# Swapping side chains on a minibinder for a VapC toxin

The target is a VapC family toxin from a type II toxin-antitoxin system of an unclassified Ekhidna.

Target sequence: MEKNNLLIDSQILIWSQHEPEKLSKKARDFLLDDRLIKWVSVVSIWELTVKITKGTLKFDFNWNHLFENQPFELLKVEVNHIDKTRTLPFIHKDPFDRLLIAQSIVEGIPLITSDKQIQLYDFPHFKA

Starting binder: MEELKKRLDDLQKDLARVEMLLGFSEQYYRYMEGVDPALQARVGARIAQLEVERKSLVPQVAEAERQVAAAQ

Structure prediction before any mutation:
Amino acid sequence: MEKNNLLIDSQILIWSQHEPEKLSKKARDFLLDDRLIKWVSVVSIWELTVKITKGTLKFDFNWNHLFENQPFELLKVEVNHIDKTRTLPFIHKDPFDRLLIAQSIVEGIPLITSDKQIQLYDFPHFKA
Amino acid sequence: MEELKKRLDDLQKDLARVEMLLGFSEQYYRYMEGVDPALQARVGARIAQLEVERKSLVPQVAEAERQVAAAQ
Repeated sequence: MEKNNLLIDSQILIWSQHEPEKLSKKARDFLLDDRLIKWVSVVSIWELTVKITKGTLKFDFNWNHLFENQPFELLKVEVNHIDKTRTLPFIHKDPFDRLLIAQSIVEGIPLITSDKQIQLYDFPHFKA
Repeated sequence: MEELKKRLDDLQKDLARVEMLLGFSEQYYRYMEGVDPALQARVGARIAQLEVERKSLVPQVAEAERQVAAAQ
């Protein structure tokens, strides 16, 4: 496991860009720690774009602007990430979250999340 | 009183957002040093924009805080 990587779930990304008062001090400190490489998954971009299109998310995102101005790396989806979802316990039903968990496990990158159901999985994760 | 508290809350949230975005942009600016001068310059311009927003928000938050305190 690389100690210097952090995978950010969709809710944490929303809070970091629009509602940082909802982040714990510890989560804010991790997000602003320049020793950590902060990854945003294509899965989260897709999920948030779906919500924006449906009108269920009030906040908008300019994805090119985010990656061009902030220290986030894009994590692409690979077939082995998708394959890994087949062995995840059905604790969480949301396909976006299940794929994010799978990516975290396959890549060995700890996930920062506030979602209690995600936190029930046996993998390295960090509470937000 | 509720109107004053809501205005203060909105301003505080705006300032918190700008400060978080500044933190991200400043981190990225340092990351790009010696790597991509054109990108670093663009990020520097973004930092300048955010600093202007912060300079405008700081005194507004302070004034809103005084108004809430005076109304209590």

Every structure and every effect on binding described here is a computer prediction, not a measurement.

## The binder's first helix

Trial 1 swaps binder Met20 to Gln, and the design is predicted to bind more weakly. Gln puts a polar amide in place of a greasy side chain, but the model cannot place either version reliably on the target, so no contact explains the loss. The starting design remains the baseline, the best so far.

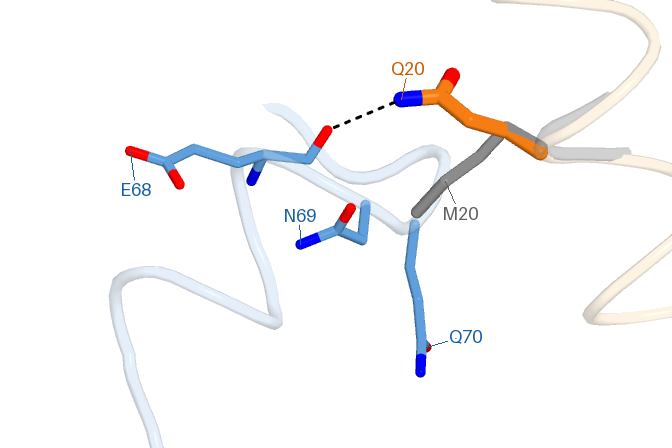
Met20 to Gln overlaid near target Glu68, Asn69 and Gln70, with the old side chain gray, the new one orange and target residues blue. Dashes in these pictures mark polar contacts in a single prediction; the text follows the consensus of the predictions, so the two can differ.

Trial 2 changes Met20 to Trp, which is expected to reduce affinity. The position stays hydrophobic and becomes much bulkier, and the binder still has no dependable placement. Met20 stays.

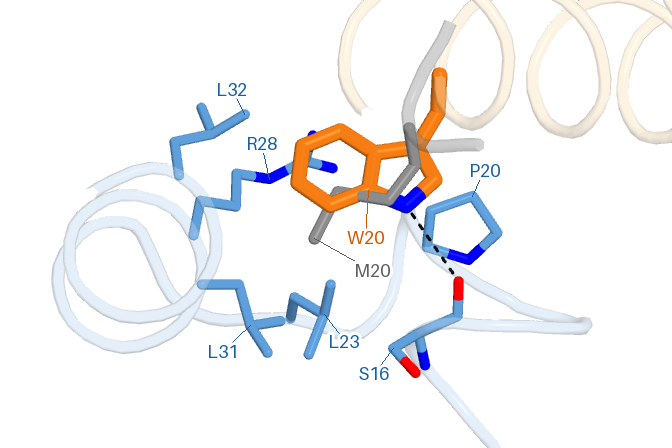
Met20 to Trp, with target Ser16, Pro20, Leu23, Arg28, Leu31 and Leu32.

Trial 3 combines Leu21 to His with Ser25 to Leu, and the modelled interaction gets weaker. One site gains polarity while the other loses it. With the docking uncertain, I can't separate their effects, and both are dropped.

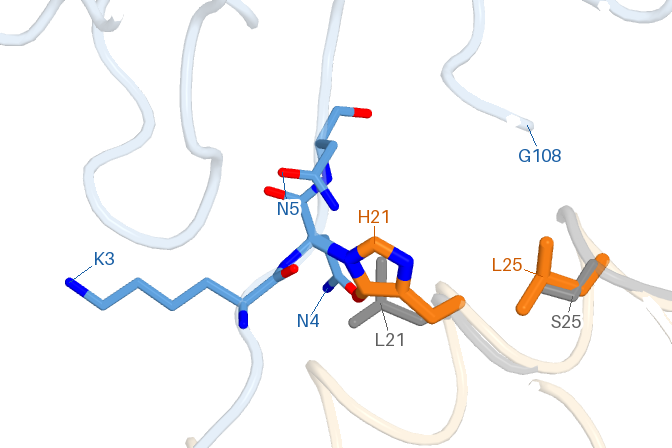
Leu21 to His and Ser25 to Leu, overlaid near target Lys3, Asn4, Asn5 and Gly108.

Trial 4, Gln27 to Met, is predicted to be harmless but no help. Removing the amide leaves the binding site unresolved, and the baseline keeps Gln.

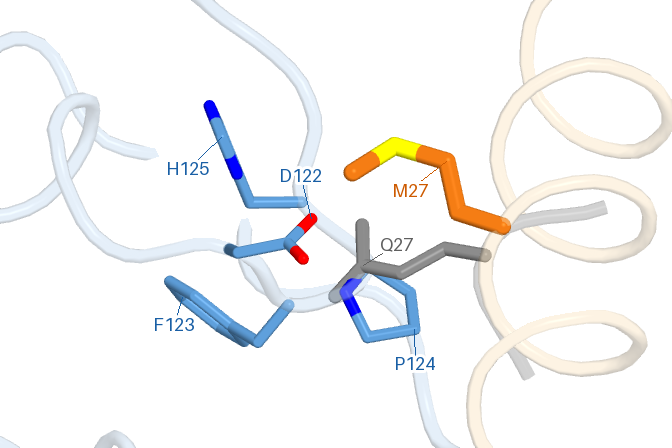
Gln27 to Met, overlaid near target Asp122, Phe123, Pro124 and His125.

Trial 5 swaps Phe24 to Asn, and by the model the design is less likely to bind. A small polar group replaces the aromatic ring without producing a trustworthy complex, so the swap is discarded.

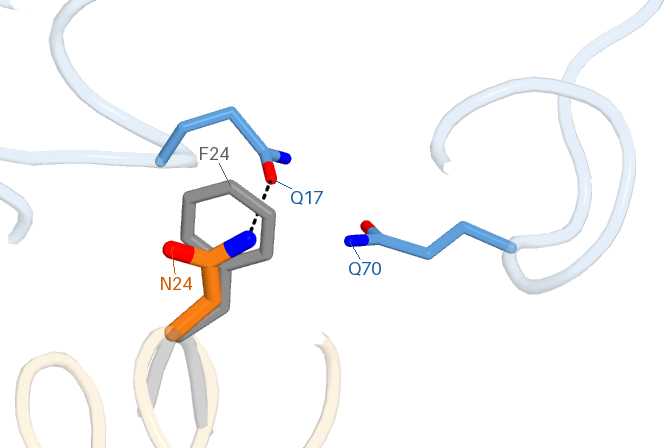
Phe24 to Asn, overlaid near target Gln17 and Gln70.

Trial 6 pairs Phe24 to Gly with Tyr31 to Arg and is predicted to be harmful. Two aromatic rings disappear, and glycine tends to destabilize helices, but there are no reliable contacts to test either explanation. Neither swap is kept.

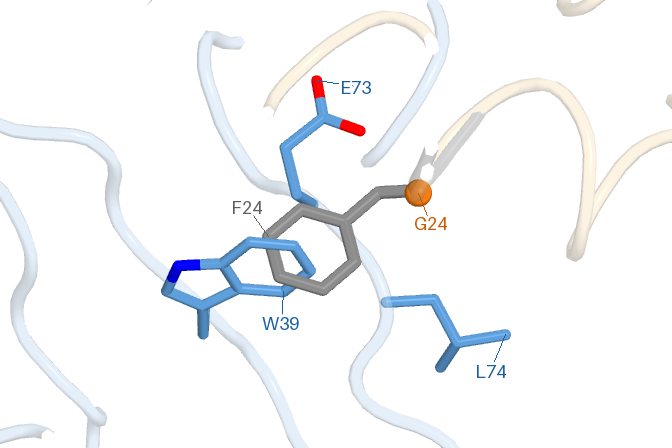
Phe24 to Gly, overlaid near target Trp39, Glu73 and Leu74.

Trial 7 changes Gln27 to Glu and is expected to lower affinity. The side chain keeps its shape and gains a negative charge, though what it faces is unclear. The baseline stands.

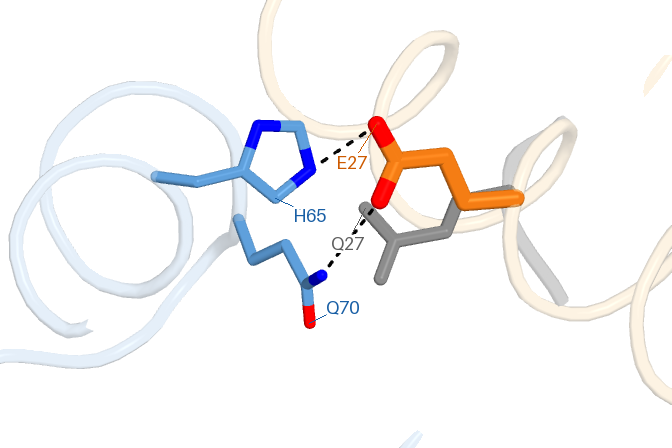
Gln27 to Glu, overlaid near target His65 and Gln70.

Trial 8, Arg17 to Tyr, weakens the modelled interaction. Trading a positive charge for a ring leaves the docking unsettled, so Arg17 stays.

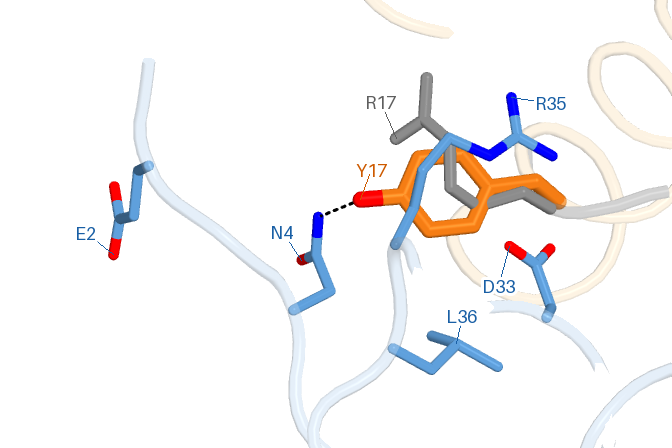
Arg17 to Tyr, overlaid near target Glu2, Asn4, Asp33, Arg35 and Leu36.

Trial 9 swaps Phe24 to Leu, and the design is predicted to bind far more tightly. The binder now takes a well-defined position, with Leu24 nestled against target Leu32, Gln70, Pro71 and Phe72.

My inference is that this largely nonpolar patch selects for both size and greasiness. The rigid ring of Phe may be too large to let the helix settle, while Asn is about the size of Leu but polar, and Gly offers nothing to pack. The Leu24 design becomes the baseline.

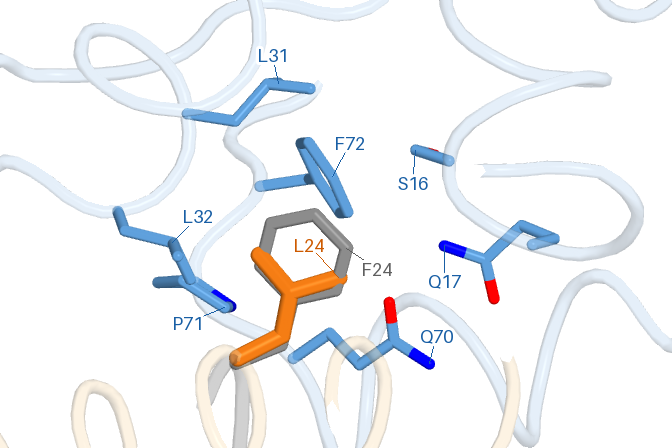
Phe24 to Leu, with target Leu31, Leu32, Gln70, Pro71 and Phe72.

## The binder's second helix

Trial 10 changes Arg42 to Leu, making the design much less likely to bind, by the model. Arg42 only grazes target Asn69, yet with Leu there the complex is no longer well defined. That light contact doesn't explain so large a loss, although a positive charge may matter near target Glu68. Arg42 is retained.

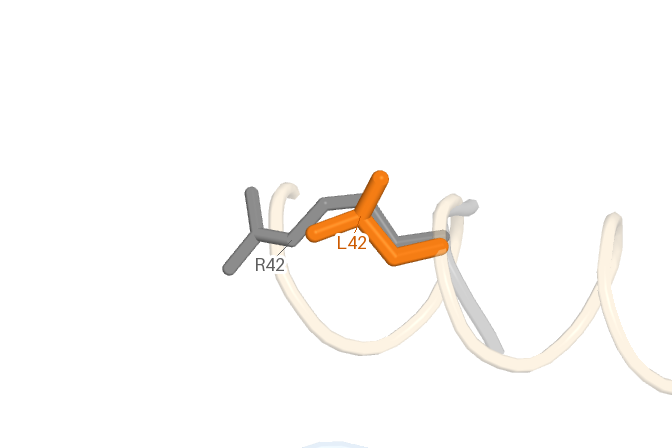
Arg42 to Leu, overlaid on the earlier pose, with no target residue close enough to draw.

Trial 11, Val43 to His, is expected to reduce affinity sharply. Val43 brushes target Glu68 and Asn69, whereas the His variant cannot be docked with any certainty. Perhaps the larger, more polar ring fits poorly between the binder's helices and the target. Val stays.

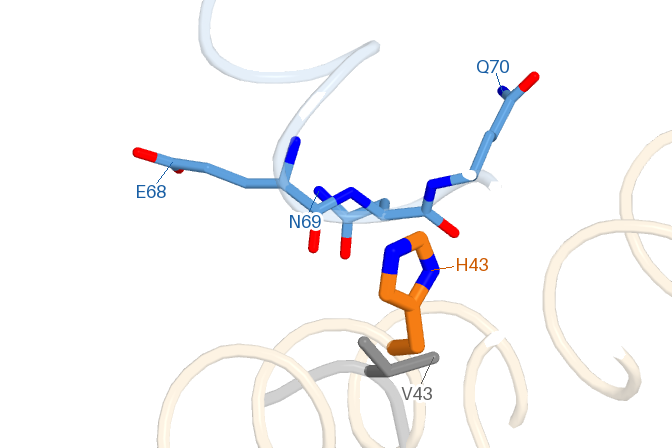
Val43 to His, overlaid on the earlier pose near target Glu68, Asn69 and Gln70.

Trial 12 swaps Leu39 to Lys, and the modelled interaction gets much stronger. Leu39 makes only glancing contact with target Glu68, while Lys39 forms a salt bridge with it. A hydrocarbon has little to offer a carboxylate, so a flexible side chain ending in a positive charge plausibly accounts for the gain. Lys39 joins Leu24 in the baseline.

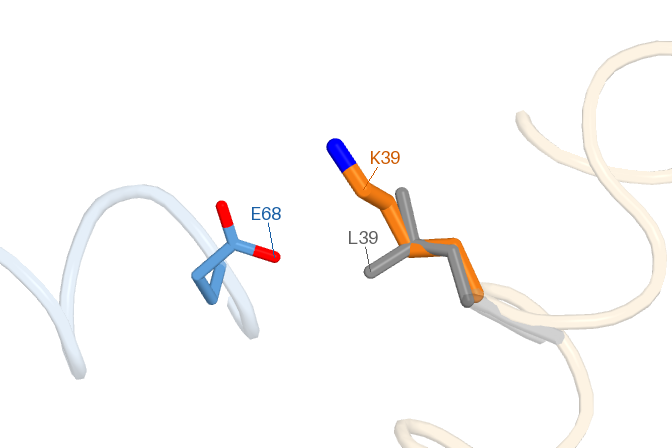
Leu39 to Lys, with target Glu68.

Trial 13 changes Arg46 to Tyr, and predicted affinity is about the same. Both side chains lie against target His65 and Asn69, which suggests that this spot doesn't require a charge. Binder Arg17 also picks up a contact with target Gln17, with no net benefit. The baseline keeps Arg46.

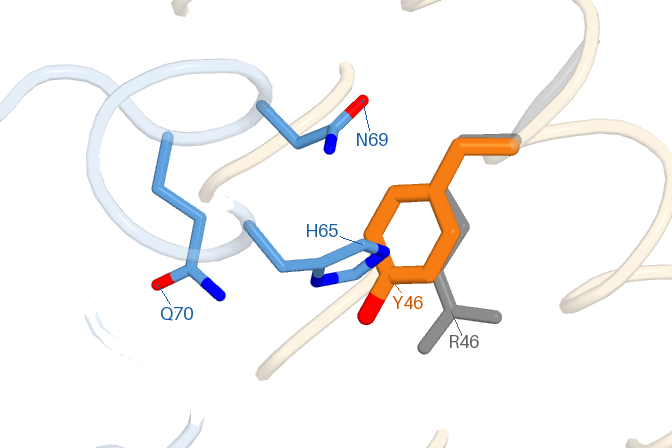
Arg46 to Tyr, with target His65, Asn69 and Gln70.

## The middle of the first helix

Trial 14 combines Met20 to Trp with Gln27 to Glu, and the design is predicted to bind far more weakly. Met20 rests on target Ser16, Pro20, Leu23, Leu31 and Leu32. Trp keeps most of that, reaches Arg28 and hydrogen bonds to the Ser16 backbone. Gln27 hydrogen bonds to target Lys38 and the Leu31 backbone. Glu makes a salt bridge with Lys38 but loses the backbone bond, presumably because it lacks the amide's donor group.

Elsewhere, binder Leu21 loses target Gln17, Leu24 loses target Phe72, and Arg30 loses its salt bridge to target Asp34, though Lys39 gains packing against target Glu68. Attractive new contacts can evidently come at the neighbours' expense. Each swap was also unfavorable alone in the starting design, so both may contribute, and neither is kept.

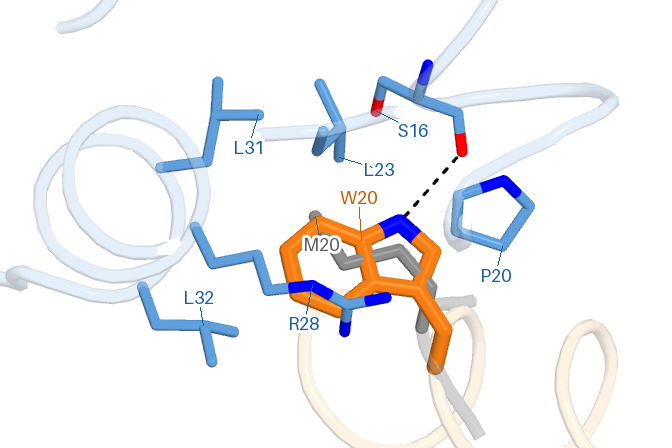
Met20 to Trp, with target Ser16, Pro20, Leu23, Arg28, Leu31 and Leu32.

Trial 15 makes two swaps, Arg17 to Val and Leu24 to Met, which together are predicted to be harmful. Val17 touches target His18 and Pro20 just as Arg does. Met24 keeps target Pro71 and Phe72 and adds Ser16, but gives up Leu31, Leu32 and Gln70.

Binder Met20 and Leu21 also lose target Ser16 and Gln17, respectively, while Tyr31 gains contact with target Pro71 and hydrogen bonds to the Asp34 and Leu36 backbones. Unbranched Met may fill the patch less well than Leu, but the pairing prevents a firm assignment. The baseline is unchanged.

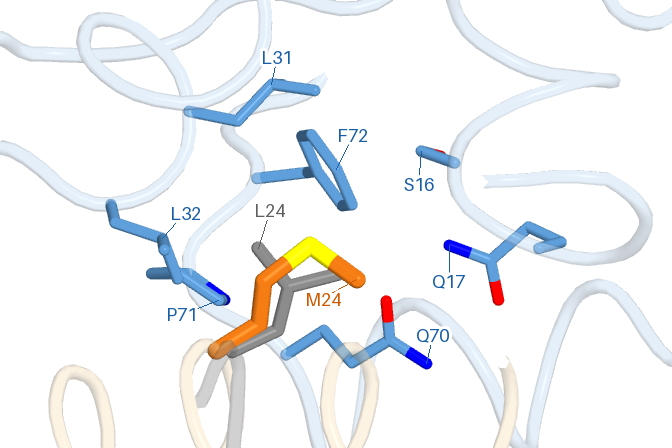
Leu24 to Met, with target Ser16, Leu31, Leu32, Gln70, Pro71 and Phe72.

## Both helices toward the connecting turn

Trial 16 pairs Tyr31 to Arg with Arg46 to Tyr and is expected to enhance affinity. Tyr31 only skims target Lys3 and Glu73, and Arg31 ends up near target Lys38, a like charge. Tyr46 keeps the contacts with target His65 and Asn69.

Since Arg46 to Tyr alone made no difference on this same baseline, the gain probably comes from Arg31 or from the combination. The contacts don't explain it, as neighbouring positive charges should repel. Both swaps enter the baseline.

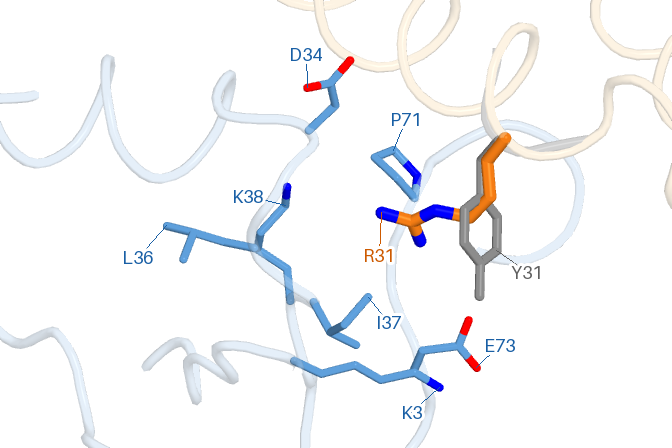
Tyr31 to Arg, with target Lys3, Asp34, Lys38, Pro71 and Glu73.

Trial 17 swaps Arg30 to Glu and Lys39 to Tyr, and the modelled interaction gets much weaker. Arg30's salt bridge with target Asp34 disappears, and neither new residue holds a steady target contact. In this baseline Lys39 only brushes target Glu68, and it is binder Arg42 that bridges to it, a link the variant also loses. Both swaps remove positive charge beside target acids, a likely cause whose share I can't divide between them. Both are dropped.

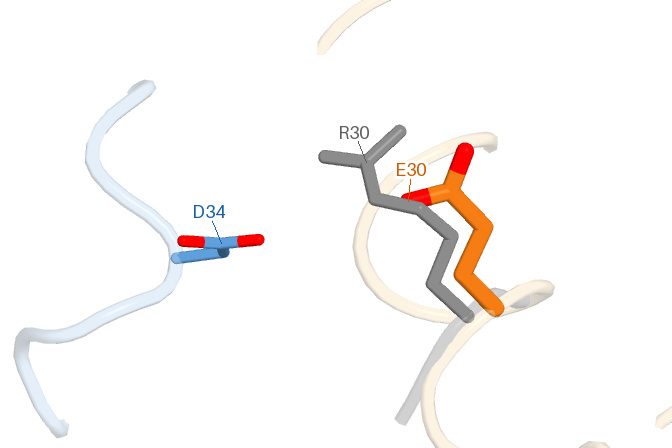
Arg30 to Glu, with target Asp34.

Trial 18 combines Gly23 to Phe with Arg31 to Tyr, leaving the design far less likely to bind, by the model. Phe23 presses against target Leu32, which Gly hardly reaches, and Tyr31 removes the like-charge pairing with target Lys38 but finds no lasting partner.

Meanwhile, binder Met20 loses target Leu23, Leu24 loses target Leu32, and Arg42 loses its bridge to target Glu68. The Phe ring may act as a wedge, although undoing Arg31 could also cost something. The baseline stands.

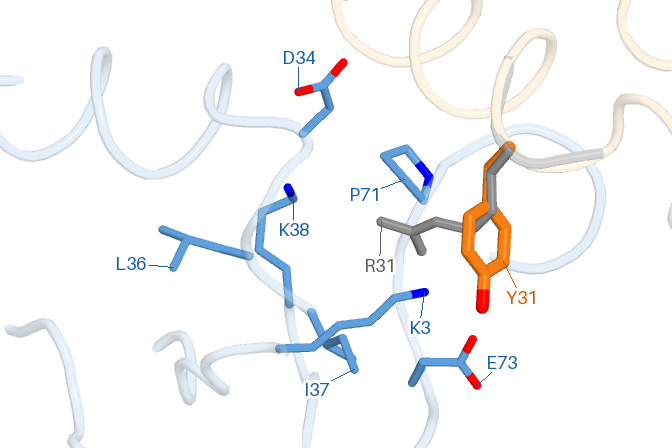
Arg31 to Tyr, with target Lys3, Asp34, Lys38, Pro71 and Glu73.

Trial 19, Tyr46 to Asn, is predicted to be harmless, with no gain. Asn stays against target Asn69 and replaces packing on target His65 with a hydrogen bond. Charged, aromatic and small polar residues all seem acceptable here. The baseline keeps Tyr46.

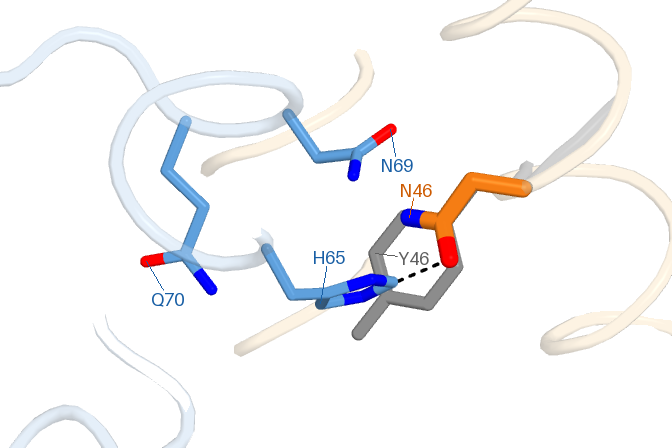
Tyr46 to Asn, with target His65, Asn69 and Gln70.

## The whole interface

The best design comes from trial 16 and is predicted to bind far more tightly than the start, with a confidently modelled interface. It carries Phe24 to Leu, Tyr31 to Arg, Leu39 to Lys and Arg46 to Tyr.

Final binder: MEELKKRLDDLQKDLARVEMLLGLSEQYYRRMEGVDPAKQARVGAYIAQLEVERKSLVPQVAEAERQVAAAQ

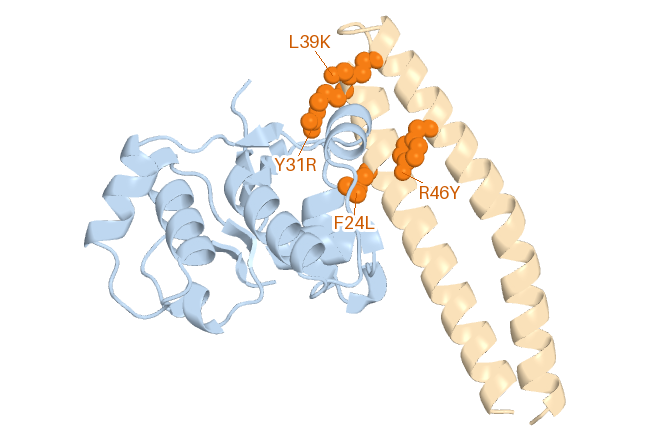
The final complex, with the target pale blue, the binder pale orange and the side chains that differ from the start as orange spheres.

The predictions favor a centre of medium-sized hydrophobic side chains: Leu24 against target Leu31, Leu32, Pro71 and Phe72, and Met20 beside it reaching target Pro20 and Leu23. Around them, binder Ser25 hydrogen bonds to the target's Asn69 backbone, Tyr28 covers target Glu68 through Pro71, and a neutral Gln27 bonds to both target Lys38 and the Leu31 backbone.

At the edges, they favor positive charge facing the target's acids, with Arg30 at Asp34, and Lys39 and Arg42 near Glu68. Arg31 is favored alongside Tyr46 for reasons the contacts don't reveal, and position 46 itself is tolerant.

On the same evidence, avoid aromatic or polar residues at binder positions 20 and 24, Glu at 27, His in place of Val43, and stripping positive charge from those edges. Treat extra bulk at Gly23 with caution too, since an added contact may displace the packing around it.